The target is a ribosomal protein eL8/eL30/eS12/Gadd45 domain-containing protein from Scleractinia, the stony corals. The binder is an antibody Fv, made of a heavy-chain variable domain (VH) and a light-chain variable domain (VL).

Target sequence: MTQETIENETDEFCRENMGDMVHRLKIRWALQEVLNQAQINGHLVCGVHDAANELAVDLDTIGLCVLVENPRADAGIQVHCRLIEAYCWECAIPVIKVNNSCKLSEMTKHHMMLREPLHCVLVKNLSSDVESVSTLLQFARHSPAPLLKIT
Starting binder, VH and VL: VH: EVQLQQSGPGLVKPSQTLSLTCAISGDSISRIKYAWNWIRQSPSRGLEWLGRTYHRSGWRNDYAVSVKSRITINPDTSKNQFSLQLNSVTPEDTAVYYCARQPIWGWNAPLGNDFDVWGQGTMVTVSS VL: QAVVTQPASVSGSPGQSITISCTGTSSGISRYNFVSWYQQHPGKAPKLIIYENSYRPSGISYRFSGSKSGNTASLTISGLQAEDEANYYCSSGGSTISFGGGTKVTVL

Structure prediction before any mutation:
Amino acid sequence: MTQETIENETDEFCRENMGDMVHRLKIRWALQEVLNQAQINGHLVCGVHDAANELAVDLDTIGLCVLVENPRADAGIQVHCRLIEAYCWECAIPVIKVNNSCKLSEMTKHHMMLREPLHCVLVKNLSSDVESVSTLLQFARHSPAPLLKIT
Amino acid sequence: EVQLQQSGPGLVKPSQTLSLTCAISGDSISRIKYAWNWIRQSPSRGLEWLGRTYHRSGWRNDYAVSVKSRITINPDTSKNQFSLQLNSVTPEDTAVYYCARQPIWGWNAPLGNDFDVWGQGTMVTVSS
Amino acid sequence: QAVVTQPASVSGSPGQSITISCTGTSSGISRYNFVSWYQQHPGKAPKLIIYENSYRPSGISYRFSGSKSGNTASLTISGLQAEDEANYYCSSGGSTISFGGGTKVTVL
Repeated sequence: MTQETIENETDEFCRENMGDMVHRLKIRWALQEVLNQAQINGHLVCGVHDAANELAVDLDTIGLCVLVENPRADAGIQVHCRLIEAYCWECAIPVIKVNNSCKLSEMTKHHMMLREPLHCVLVKNLSSDVESVSTLLQFARHSPAPLLKIT
Repeated sequence: EVQLQQSGPGLVKPSQTLSLTCAISGDSISRIKYAWNWIRQSPSRGLEWLGRTYHRSGWRNDYAVSVKSRITINPDTSKNQFSLQLNSVTPEDTAVYYCARQPIWGWNAPLGNDFDVWGQGTMVTVSS
Repeated sequence: QAVVTQPASVSGSPGQSITISCTGTSSGISRYNFVSWYQQHPGKAPKLIIYENSYRPSGISYRFSGSKSGNTASLTISGLQAEDEANYYCSSGGSTISFGGGTKVTVL
């Protein structure tokens, strides 16, 4: 490895770390905007059971799946989320993972329904003409582990 | 490695039908992550997207407005191929024709316009 | 004329950086559409070098970079080399996929 190559790799690593922090904030805002719009239009499917059912009966309208990655969650929920994730991959439905079920419930206003913490949300009827949608889909496609940490 | 191999005649008479085939190796035409496209190139028109076929809950087609009345793109899953038929050709249809793979995702409508694998091209001349 | 517009030619000396613009009308490139760039050498099929505005496929040199702002996308080739002499096309998608007219890059 030449000195120039080593220096270029170092610069790229530093830029990726700074870009990663800015990129994560942009992705979080895009997710909030998409979830807000979907909630207003009645295009959210919340909960693992309802999500599994909707995937089976109305697949053509599903544009995005948001899953909570929580290794401490109930084993049944973890199994259902893994099955939903596998089905989404087979059907080319983008999947974004988040690390906080309570925060996801807040972002979808699901917590206002006095329901248990949310582990899975499907977003229906996405429009490619919305910048936030393009941002989320680009994140899901290009991240090796599309996990968005939300606090 | 995915490869696209084109075949078909290079000379077509005016008013006849241009017919080309693109064979896919290294991937399945039924894979829902991809759309299969025809694109042509001429000195006067440059690169021109003609249409695509892709599988969702059935086969779907999108065609460019300029050729929509004359074009048919058909998948053949048993041969892992897809075809182009362009009816009623004129000398203005003379071009190099390419097939191309397009990664897609999003179930409602395909996203992207990136053609990541191209066939070698077939020069088609429309002349008497 | 294509819905998206590129300069007919751009030239540069070896080692220089050049930039090719791709400018759309309001119906050609919007801030929401992804832009791709293709390199085409004579007698060969186009080759994807930039997709989704700024990403490089595997095997594409870091000397190629892309960006998009408003209705204008840009391809920058840094450290210009003789093999970069080719035609370059942008494309934009939405309900209609459009290609630019192409830019011939000449290395002096």

Residues are counted straight along each chain as shown, so the numbers don't follow an antibody numbering scheme. Any residue labelled VH or VL belongs to the binder; the others are the target's.

The site on the target has three parts. One is a patch around Leu59, Asp60, Ile62 and Gly63. Next to it is the end of a helix, Trp89 to Cys91, running into a loop at Ala92, Ile93 and Pro94. The third is a loop from Asn125 to Val130 that leads into a helix carrying Glu131, Ser134, Leu137, Gln138, Arg141 and His142. The surface therefore mixes greasy spots with acidic groups (Asp60, Glu90, Glu131) and a basic one (Arg141). VH covers mostly the first two parts and VL the last helix, with CDR-H3 reaching between them.

Both the structures and the effects described here are computed predictions, judged at the binding interface; nothing has been measured. Each variant is compared with the reference, meaning the best design so far, which at first is the starting binder.

The first mutation is VH Ile32Met, in CDR-H1. Following Ile32Met, this binder is predicted to bind the target much more strongly, and it becomes the reference. Ile32 sits against Cys91 and Ala92; Met32 keeps only the Cys91 contact. Around it, though, VH Lys33 now rests on Trp89, and the side chain of VH Arg56 hydrogen-bonds to the backbone of Cys91. A plausible reason is that methionine, long and flexible, fills this greasy spot in a way that lets its neighbours engage.

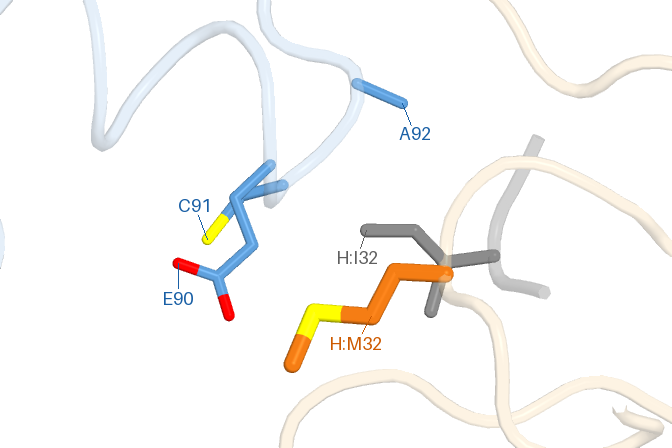
VH Ile32Met near target residues Glu90, Cys91 and Ala92, with the old side chain in gray, the new one in orange and the target's residues in blue. These views use one predicted model apiece and draw its polar contacts as dashes; some don't hold up in repeat predictions, and the text doesn't count them.

The next variant combines three VH mutations: Arg60Ile in CDR-H2, with Gly106Leu and Leu111Ala in CDR-H3. In this variant, the predicted interaction with the target is greatly weakened, and the reference stays. In the reference, Arg60 forms a salt bridge with Asp60, Gly106 lies close to Ala92 and Pro94, and Leu111 covers Ser128. With all three changed, the model no longer settles on a reliable binding arrangement, so there are no new contacts to read. Isoleucine has no charge to offer Asp60, which may contribute, but the three effects can't be separated.

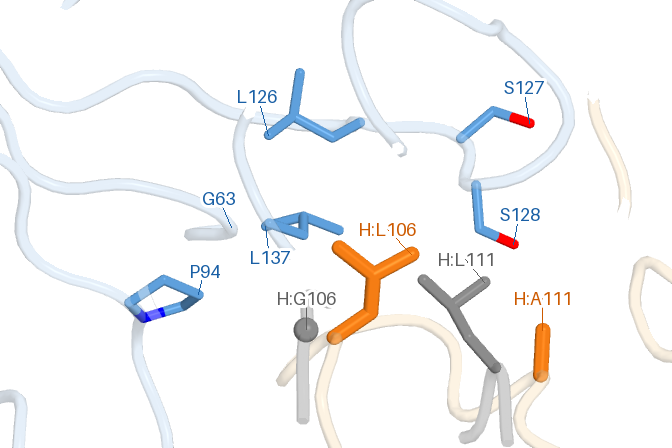
VH Gly106Leu and Leu111Ala, with target residues Gly63, Pro94, Leu126, Ser127, Ser128 and Leu137.

VH Lys33Arg changes the CDR-H1 residue beside Trp89. The interaction made by the Lys33Arg variant is predicted to gain strength over the running best, and arginine is carried forward. Lys33 lies against Trp89 and Ala92. Arg33 gives up Ala92 but stays on Trp89 and adds a side-chain hydrogen bond to that residue's backbone. Elsewhere, a hydrogen bond from VL Glu52 to Gln138 disappears. Arginine keeps the positive charge and has more hydrogen-bonding groups than lysine, which probably suits this spot.

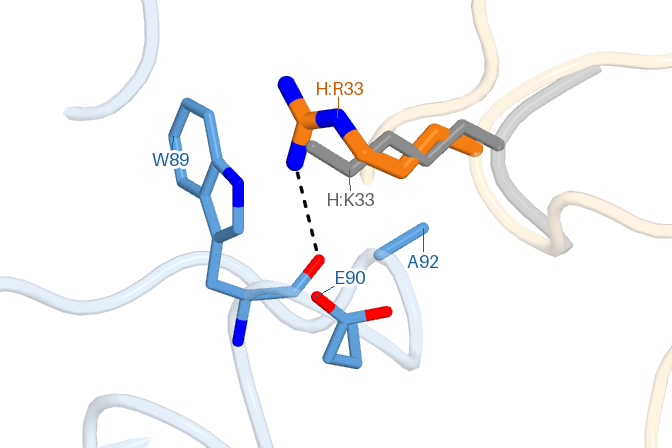
VH Lys33Arg beside target residues Trp89, Glu90 and Ala92.

VH Trp105Thr replaces a large aromatic residue in CDR-H3. Placed in the reference, Trp105Thr is predicted to shift binding unfavorably, so tryptophan stays. Trp105 lies across Pro94 and Arg141, while Thr105 only just reaches Arg141. VL Phe34 also loses its contact with Ser134. The likely reason is that a small, polar side chain can't stand in for the ring's nonpolar contact with the proline.

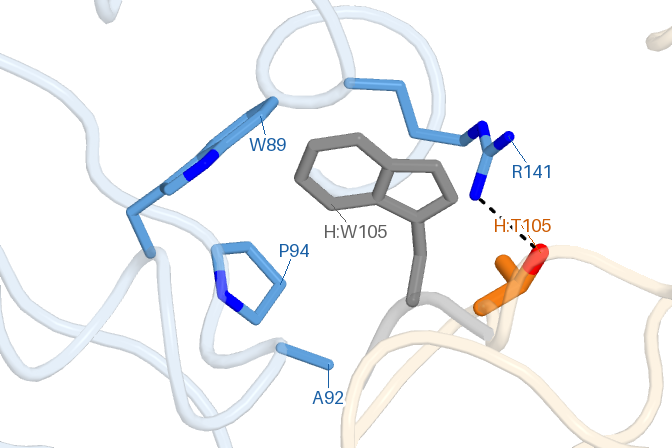
VH Trp105Thr with target residues Trp89, Ala92, Pro94 and Arg141.

Another triple variant brings together VH Arg33Lys, Trp107Tyr and Asn108Phe. The outcome of this combination is a predicted destabilization of the complex with the target, and the reference is kept. Lys33 still touches Trp89, and now Glu90, but the hydrogen bond to the Trp89 backbone is gone. Trp107, which contacts Ala92 and hydrogen-bonds through its side chain to the backbone of Cys91, gives way to a tyrosine that turns to Ile62, Gly63, Asn125 and Leu126, with a hydrogen bond to the backbone of Leu126. Phe108 keeps the Leu126 contact of Asn108 and adds Ser128 and Leu137. The new contacts are many, yet the prediction is worse. Losing the hydrogen bonds to Trp89 and Cys91 may be part of the cost, though no single mutation can be blamed.

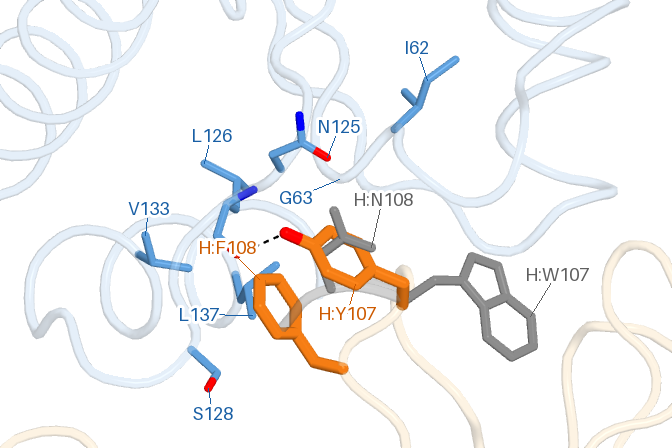
VH Trp107Tyr and Asn108Phe around target residues Ile62, Gly63, Asn125, Leu126, Ser128, Val133 and Leu137.

VH Asp114Ile, in CDR-H3, is paired with VL Tyr55Leu, in CDR-L2. After these two mutations, the binder is expected to show a large loss in affinity relative to the running best, which remains in place. Asp114 forms a salt bridge with Arg141, and Tyr55 rests on Gln138 and His142; neither replacement holds a steady contact. The whole binder also shifts on the target. VH Trp107 touches Gly63 but loses its hydrogen bond to Cys91, VL Tyr32 loses a backbone hydrogen bond to Ser134, and VL Tyr51 leaves His142. Isoleucine can't pair with a charged arginine, a likely part of the problem, but the share due to Tyr55Leu is unknown.

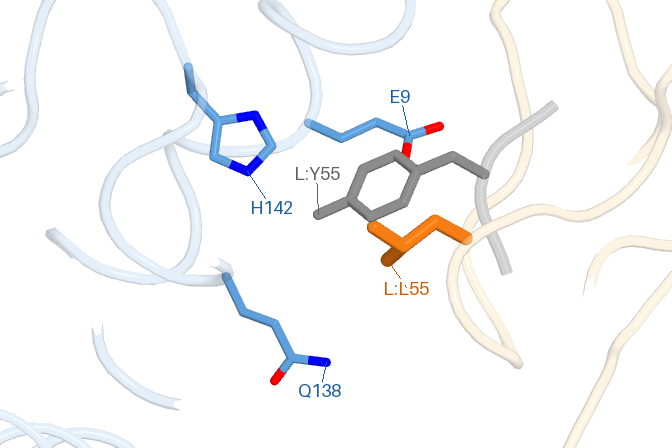
VL Tyr55Leu with target residues Glu9, Gln138 and His142.

The next variant carries VH Arg33Tyr, Ser57Asn and Asp114Arg. Following these three mutations, this binder is predicted to bind the target far more weakly, so the reference doesn't change. In the reference, Arg33 covers Trp89 and bonds to its backbone, Ser57 just reaches Leu59 and Asp60, and Asp114 pairs with Arg141. The model finds no dependable placement for the variant. Asp114Arg would set two positive charges near each other, a probable source of repulsion, but the other two mutations could matter as well.

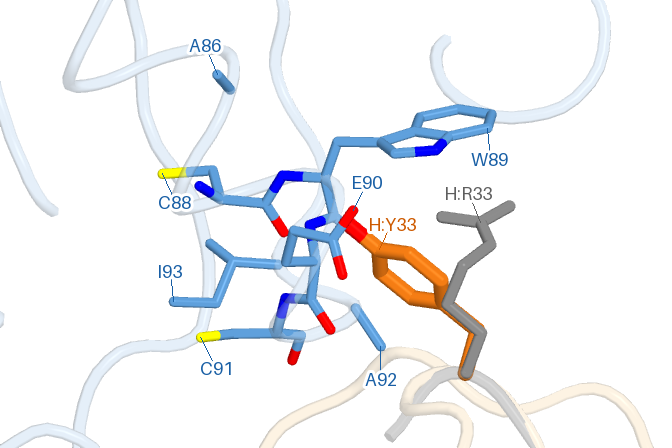
VH Arg33Tyr, with the variant laid onto the earlier design's pose, near target residues Ala86, Cys88, Trp89, Glu90, Cys91, Ala92 and Ile93.

Now come VH Ile104Val and Gly112Leu, both in CDR-H3, with VL Arg31Lys in CDR-L1. In this variant, the predicted interaction with the target is strengthened, and all three mutations are carried forward. Val104 keeps the contact Ile104 has with Ala92. Leu112 comes near Leu137 and Arg141, where glycine has no steady contact. On the light chain, Arg31 makes a salt bridge with Glu131 that Lys31 doesn't keep. The contacts don't fully explain the gain; the added nonpolar surface of Leu112 may help.

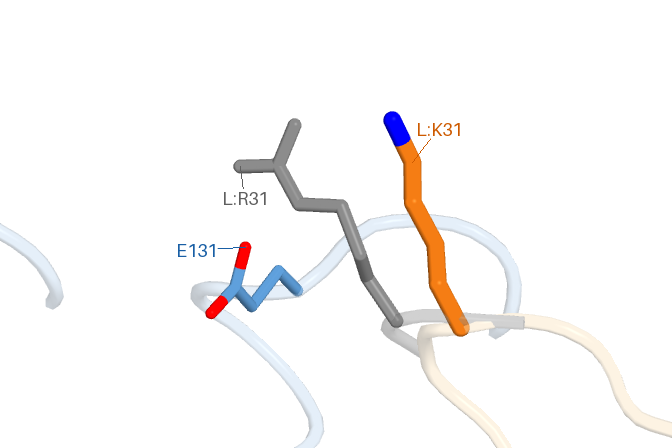
VL Arg31Lys beside target residue Glu131.

VH His55Lys, in CDR-H2, is tested together with VH Trp105Ala, in CDR-H3. The interaction made by this variant is predicted to gain strength over the running best, and the pair becomes part of the reference. Neither His55 nor Lys55 has a steady contact. Trp105 touches Trp89, Pro94, Leu137 and Arg141; Ala105 keeps only Leu137. In exchange, the backbone of VH Ser57 hydrogen-bonds to Asp60, and VH Leu111 reaches Leu137, although the salt bridge from VH Arg60 to Asp60 is lost. Removing the bulky ring may give neighbouring residues room to settle. Alanine is also nonpolar, unlike the threonine tried here earlier, but the surrounding design has changed too, and His55Lys may have a share.

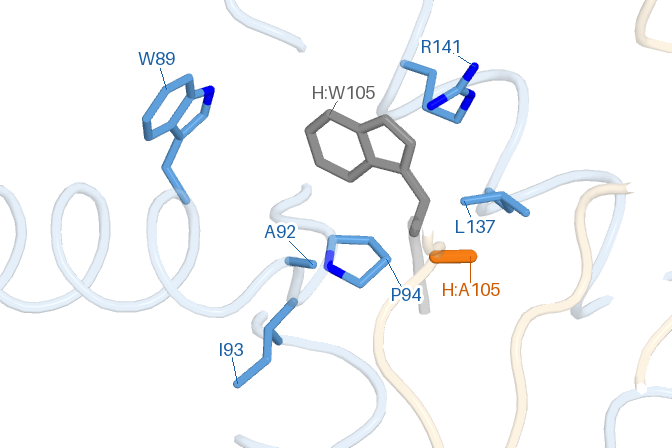
VH Trp105Ala with target residues Trp89, Ala92, Ile93, Pro94, Leu137 and Arg141.

VH Pro110Glu, in CDR-H3, is tested alone. Placed in the reference, Pro110Glu is predicted to leave binding to the target about where it was, and proline is retained. Pro110 has no steady contact with the target, and Glu110 comes only to the edge of Ser128. So slight a contact probably adds little.

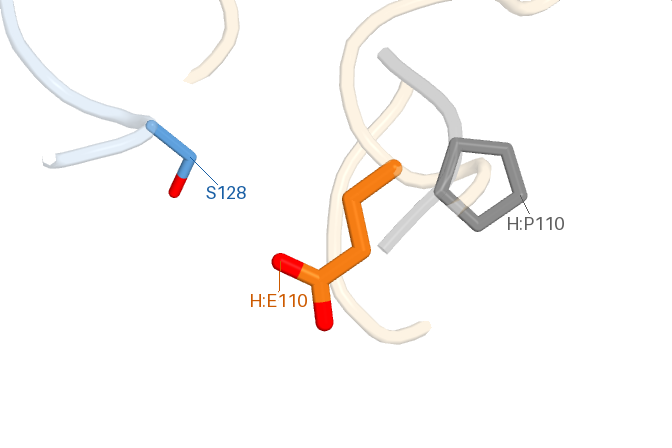
VH Pro110Glu near target residue Ser128.

Pro110Glu returns alongside VH Asn108Leu and VL Thr96Gly, the last in CDR-L3. The outcome of this trio is a predicted destabilization of the complex with the target, and the reference stays. Asn108 grazes Asp60, Asn125 and Leu126, whereas Leu108 moves onto Ser128. Glu110 now hydrogen-bonds to Ser128 through its side chain, and position 96 has no steady contact before or after. Since Pro110Glu alone changes little, the loss may come from Leu108, which sets a nonpolar side chain against a polar serine. Thr96Gly can't be ruled out.

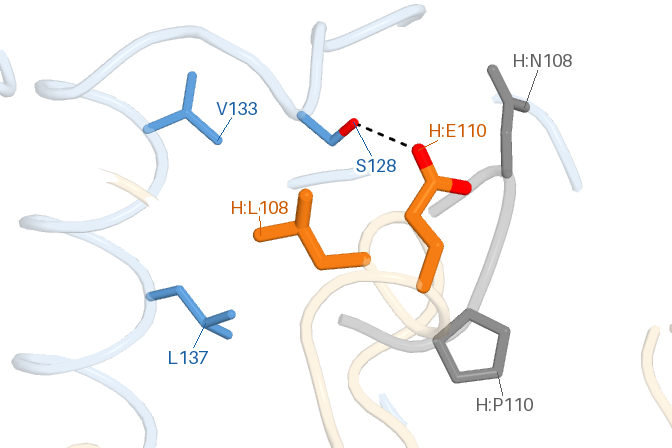
VH Asn108Leu and Pro110Glu, with the old binder laid onto the new pose, near target residues Ser128, Val133 and Leu137.

The next variant joins VH Arg60Lys with VH Pro110Glu. After these mutations, the binder is expected to show rough parity in affinity with the running best, which is kept. Arg60 no longer has a steady contact in this reference, and Lys60 only approaches Asp60. Glu110 again just reaches Ser128. Lysine preserves the positive charge, which fits the small effect.

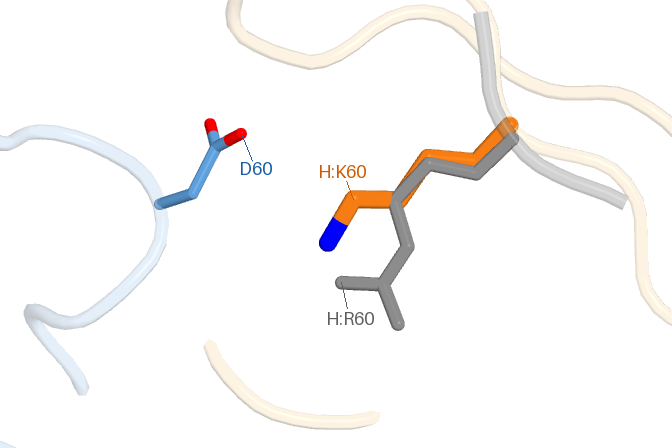
VH Arg60Lys near target residue Asp60.

Two histidines come next: VH Ser57His in CDR-H2 and VL Glu52His in CDR-L2. Following Ser57His and Glu52His, this binder is predicted to bind the target far more weakly, and the reference is unchanged. Ser57 hydrogen-bonds to Asp60 through both backbone and side chain. Glu52 forms a salt bridge with Arg141, a side-chain hydrogen bond to His142 and a backbone hydrogen bond to Gln138. With both replaced, the model reaches no trustworthy arrangement. Histidine lacks the negative charge that pairs with Arg141, a likely factor, though Ser57His may matter just as much.

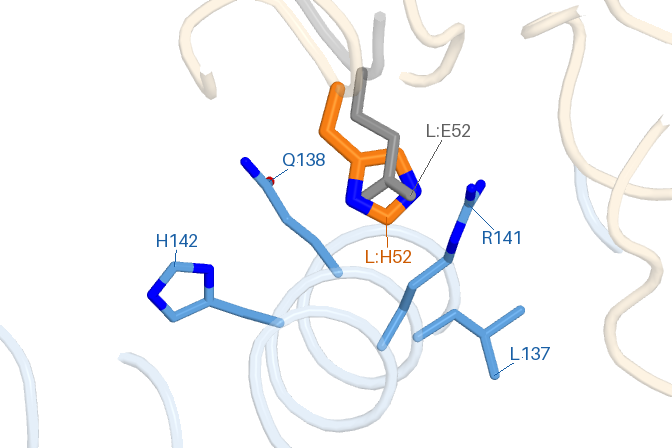
VL Glu52His with target residues Leu137, Gln138, Arg141 and His142.

VH Met32Ile restores the starting residue in CDR-H1, within the current reference. In the Met32Ile variant, the predicted interaction with the target is weakened, so methionine stays. Met32 touches both Leu59 and Cys91, while Ile32 keeps only Cys91, and VH Val104 loses its contact with Ala92. The longer methionine probably covers more of this nonpolar patch.

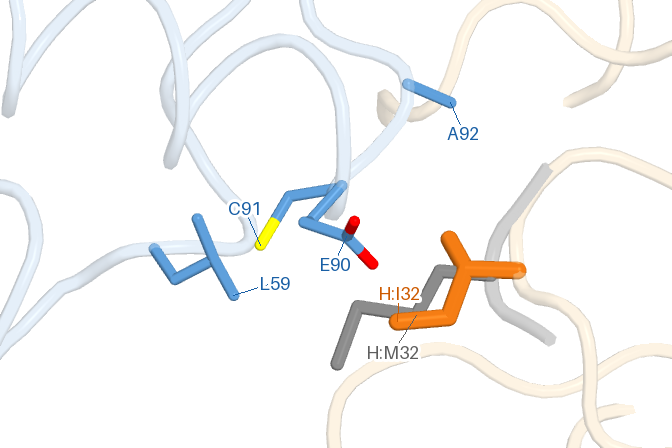
VH Met32Ile near target residues Leu59, Glu90, Cys91 and Ala92.

The last variant has VL Gly28Asp and Ser30Gly, both in CDR-L1. The interaction made by this variant is predicted to keep roughly the strength of the running best, and neither mutation is adopted. Neither position has a steady contact before or after. Nearby, VL Lys31 gains a salt bridge with Asp129, while VH Leu111 loses Ser128 and VL Tyr55 loses Gln138. These gains and losses may simply offset each other.

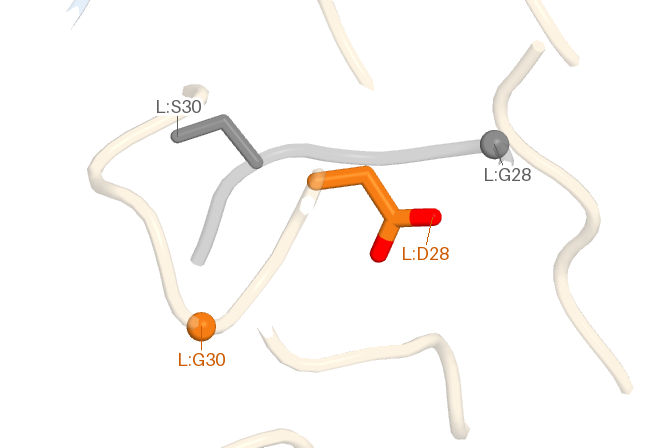
VL Ser30Gly and Gly28Asp, with the old binder laid onto the new pose and no target residue close enough to be drawn.

The overall best is therefore the variant that introduced VH His55Lys and Trp105Ala. It also carries VH Ile32Met, Lys33Arg, Ile104Val and Gly112Leu, and VL Arg31Lys. Its predicted binding is far stronger than that of the starting design.

Final binder, VH and VL: VH: EVQLQQSGPGLVKPSQTLSLTCAISGDSISRMRYAWNWIRQSPSRGLEWLGRTYKRSGWRNDYAVSVKSRITINPDTSKNQFSLQLNSVTPEDTAVYYCARQPVAGWNAPLLNDFDVWGQGTMVTVSS VL: QAVVTQPASVSGSPGQSITISCTGTSSGISKYNFVSWYQQHPGKAPKLIIYENSYRPSGISYRFSGSKSGNTASLTISGLQAEDEANYYCSSGGSTISFGGGTKVTVL

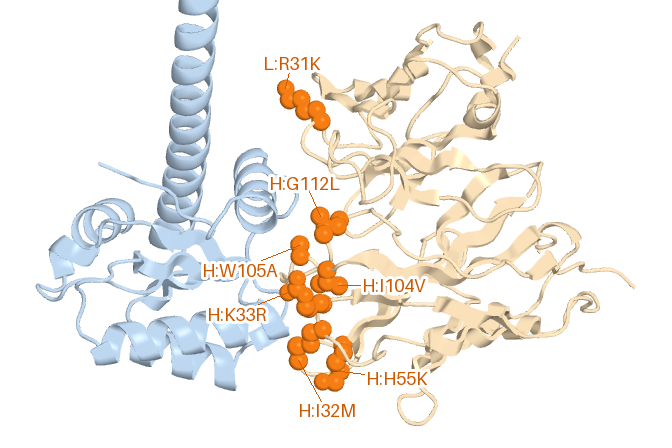
The whole final complex, with the target in pale blue, the binder in pale orange and the side chains that differ from the start as orange spheres.

What the predictions favor is a binder that matches each part of this mixed surface. At VH 32, they favor a long, flexible nonpolar side chain against Leu59 and Cys91: methionine beats isoleucine in both directions, each time as a single mutation. At VH 33, arginine suits Trp89, covering it and bonding to its backbone. Its advantage over lysine is isolated once, and the poorer combinations with lysine or tyrosine agree with it.

Near Asp60, VH Ser57 looks worth keeping, since both combinations that replace it fail badly, though neither isolates it. At VH 60, a positive charge seems sufficient, and a steady salt bridge isn't essential in the final design. Near Arg141, an acidic VL Glu52 makes good chemical sense. VH Asp114 is a more cautious case: replacing it accompanies large losses, but always with other mutations, and its salt bridge isn't among the final contacts.

In CDR-H3, VH 105 favors alanine in the later background, while threonine does poorly in an earlier one, so size alone isn't the rule. VH Trp107 and Asn108 are best left alone for now, as the combinations that change them are predicted to be weaker. VH 110 tolerates glutamate without a clear benefit. On the light chain, Tyr32, Phe34, Tyr51 and Tyr55 line the last helix with aromatic rings; only Tyr55 is tested, in a pair that loses heavily.

The main things to avoid are uncharged or like-charged replacements where the binder faces a charged target residue, and the assumption that more contacts mean tighter binding. The variant with Tyr107 and Phe108 makes many new contacts and is still predicted to be weaker.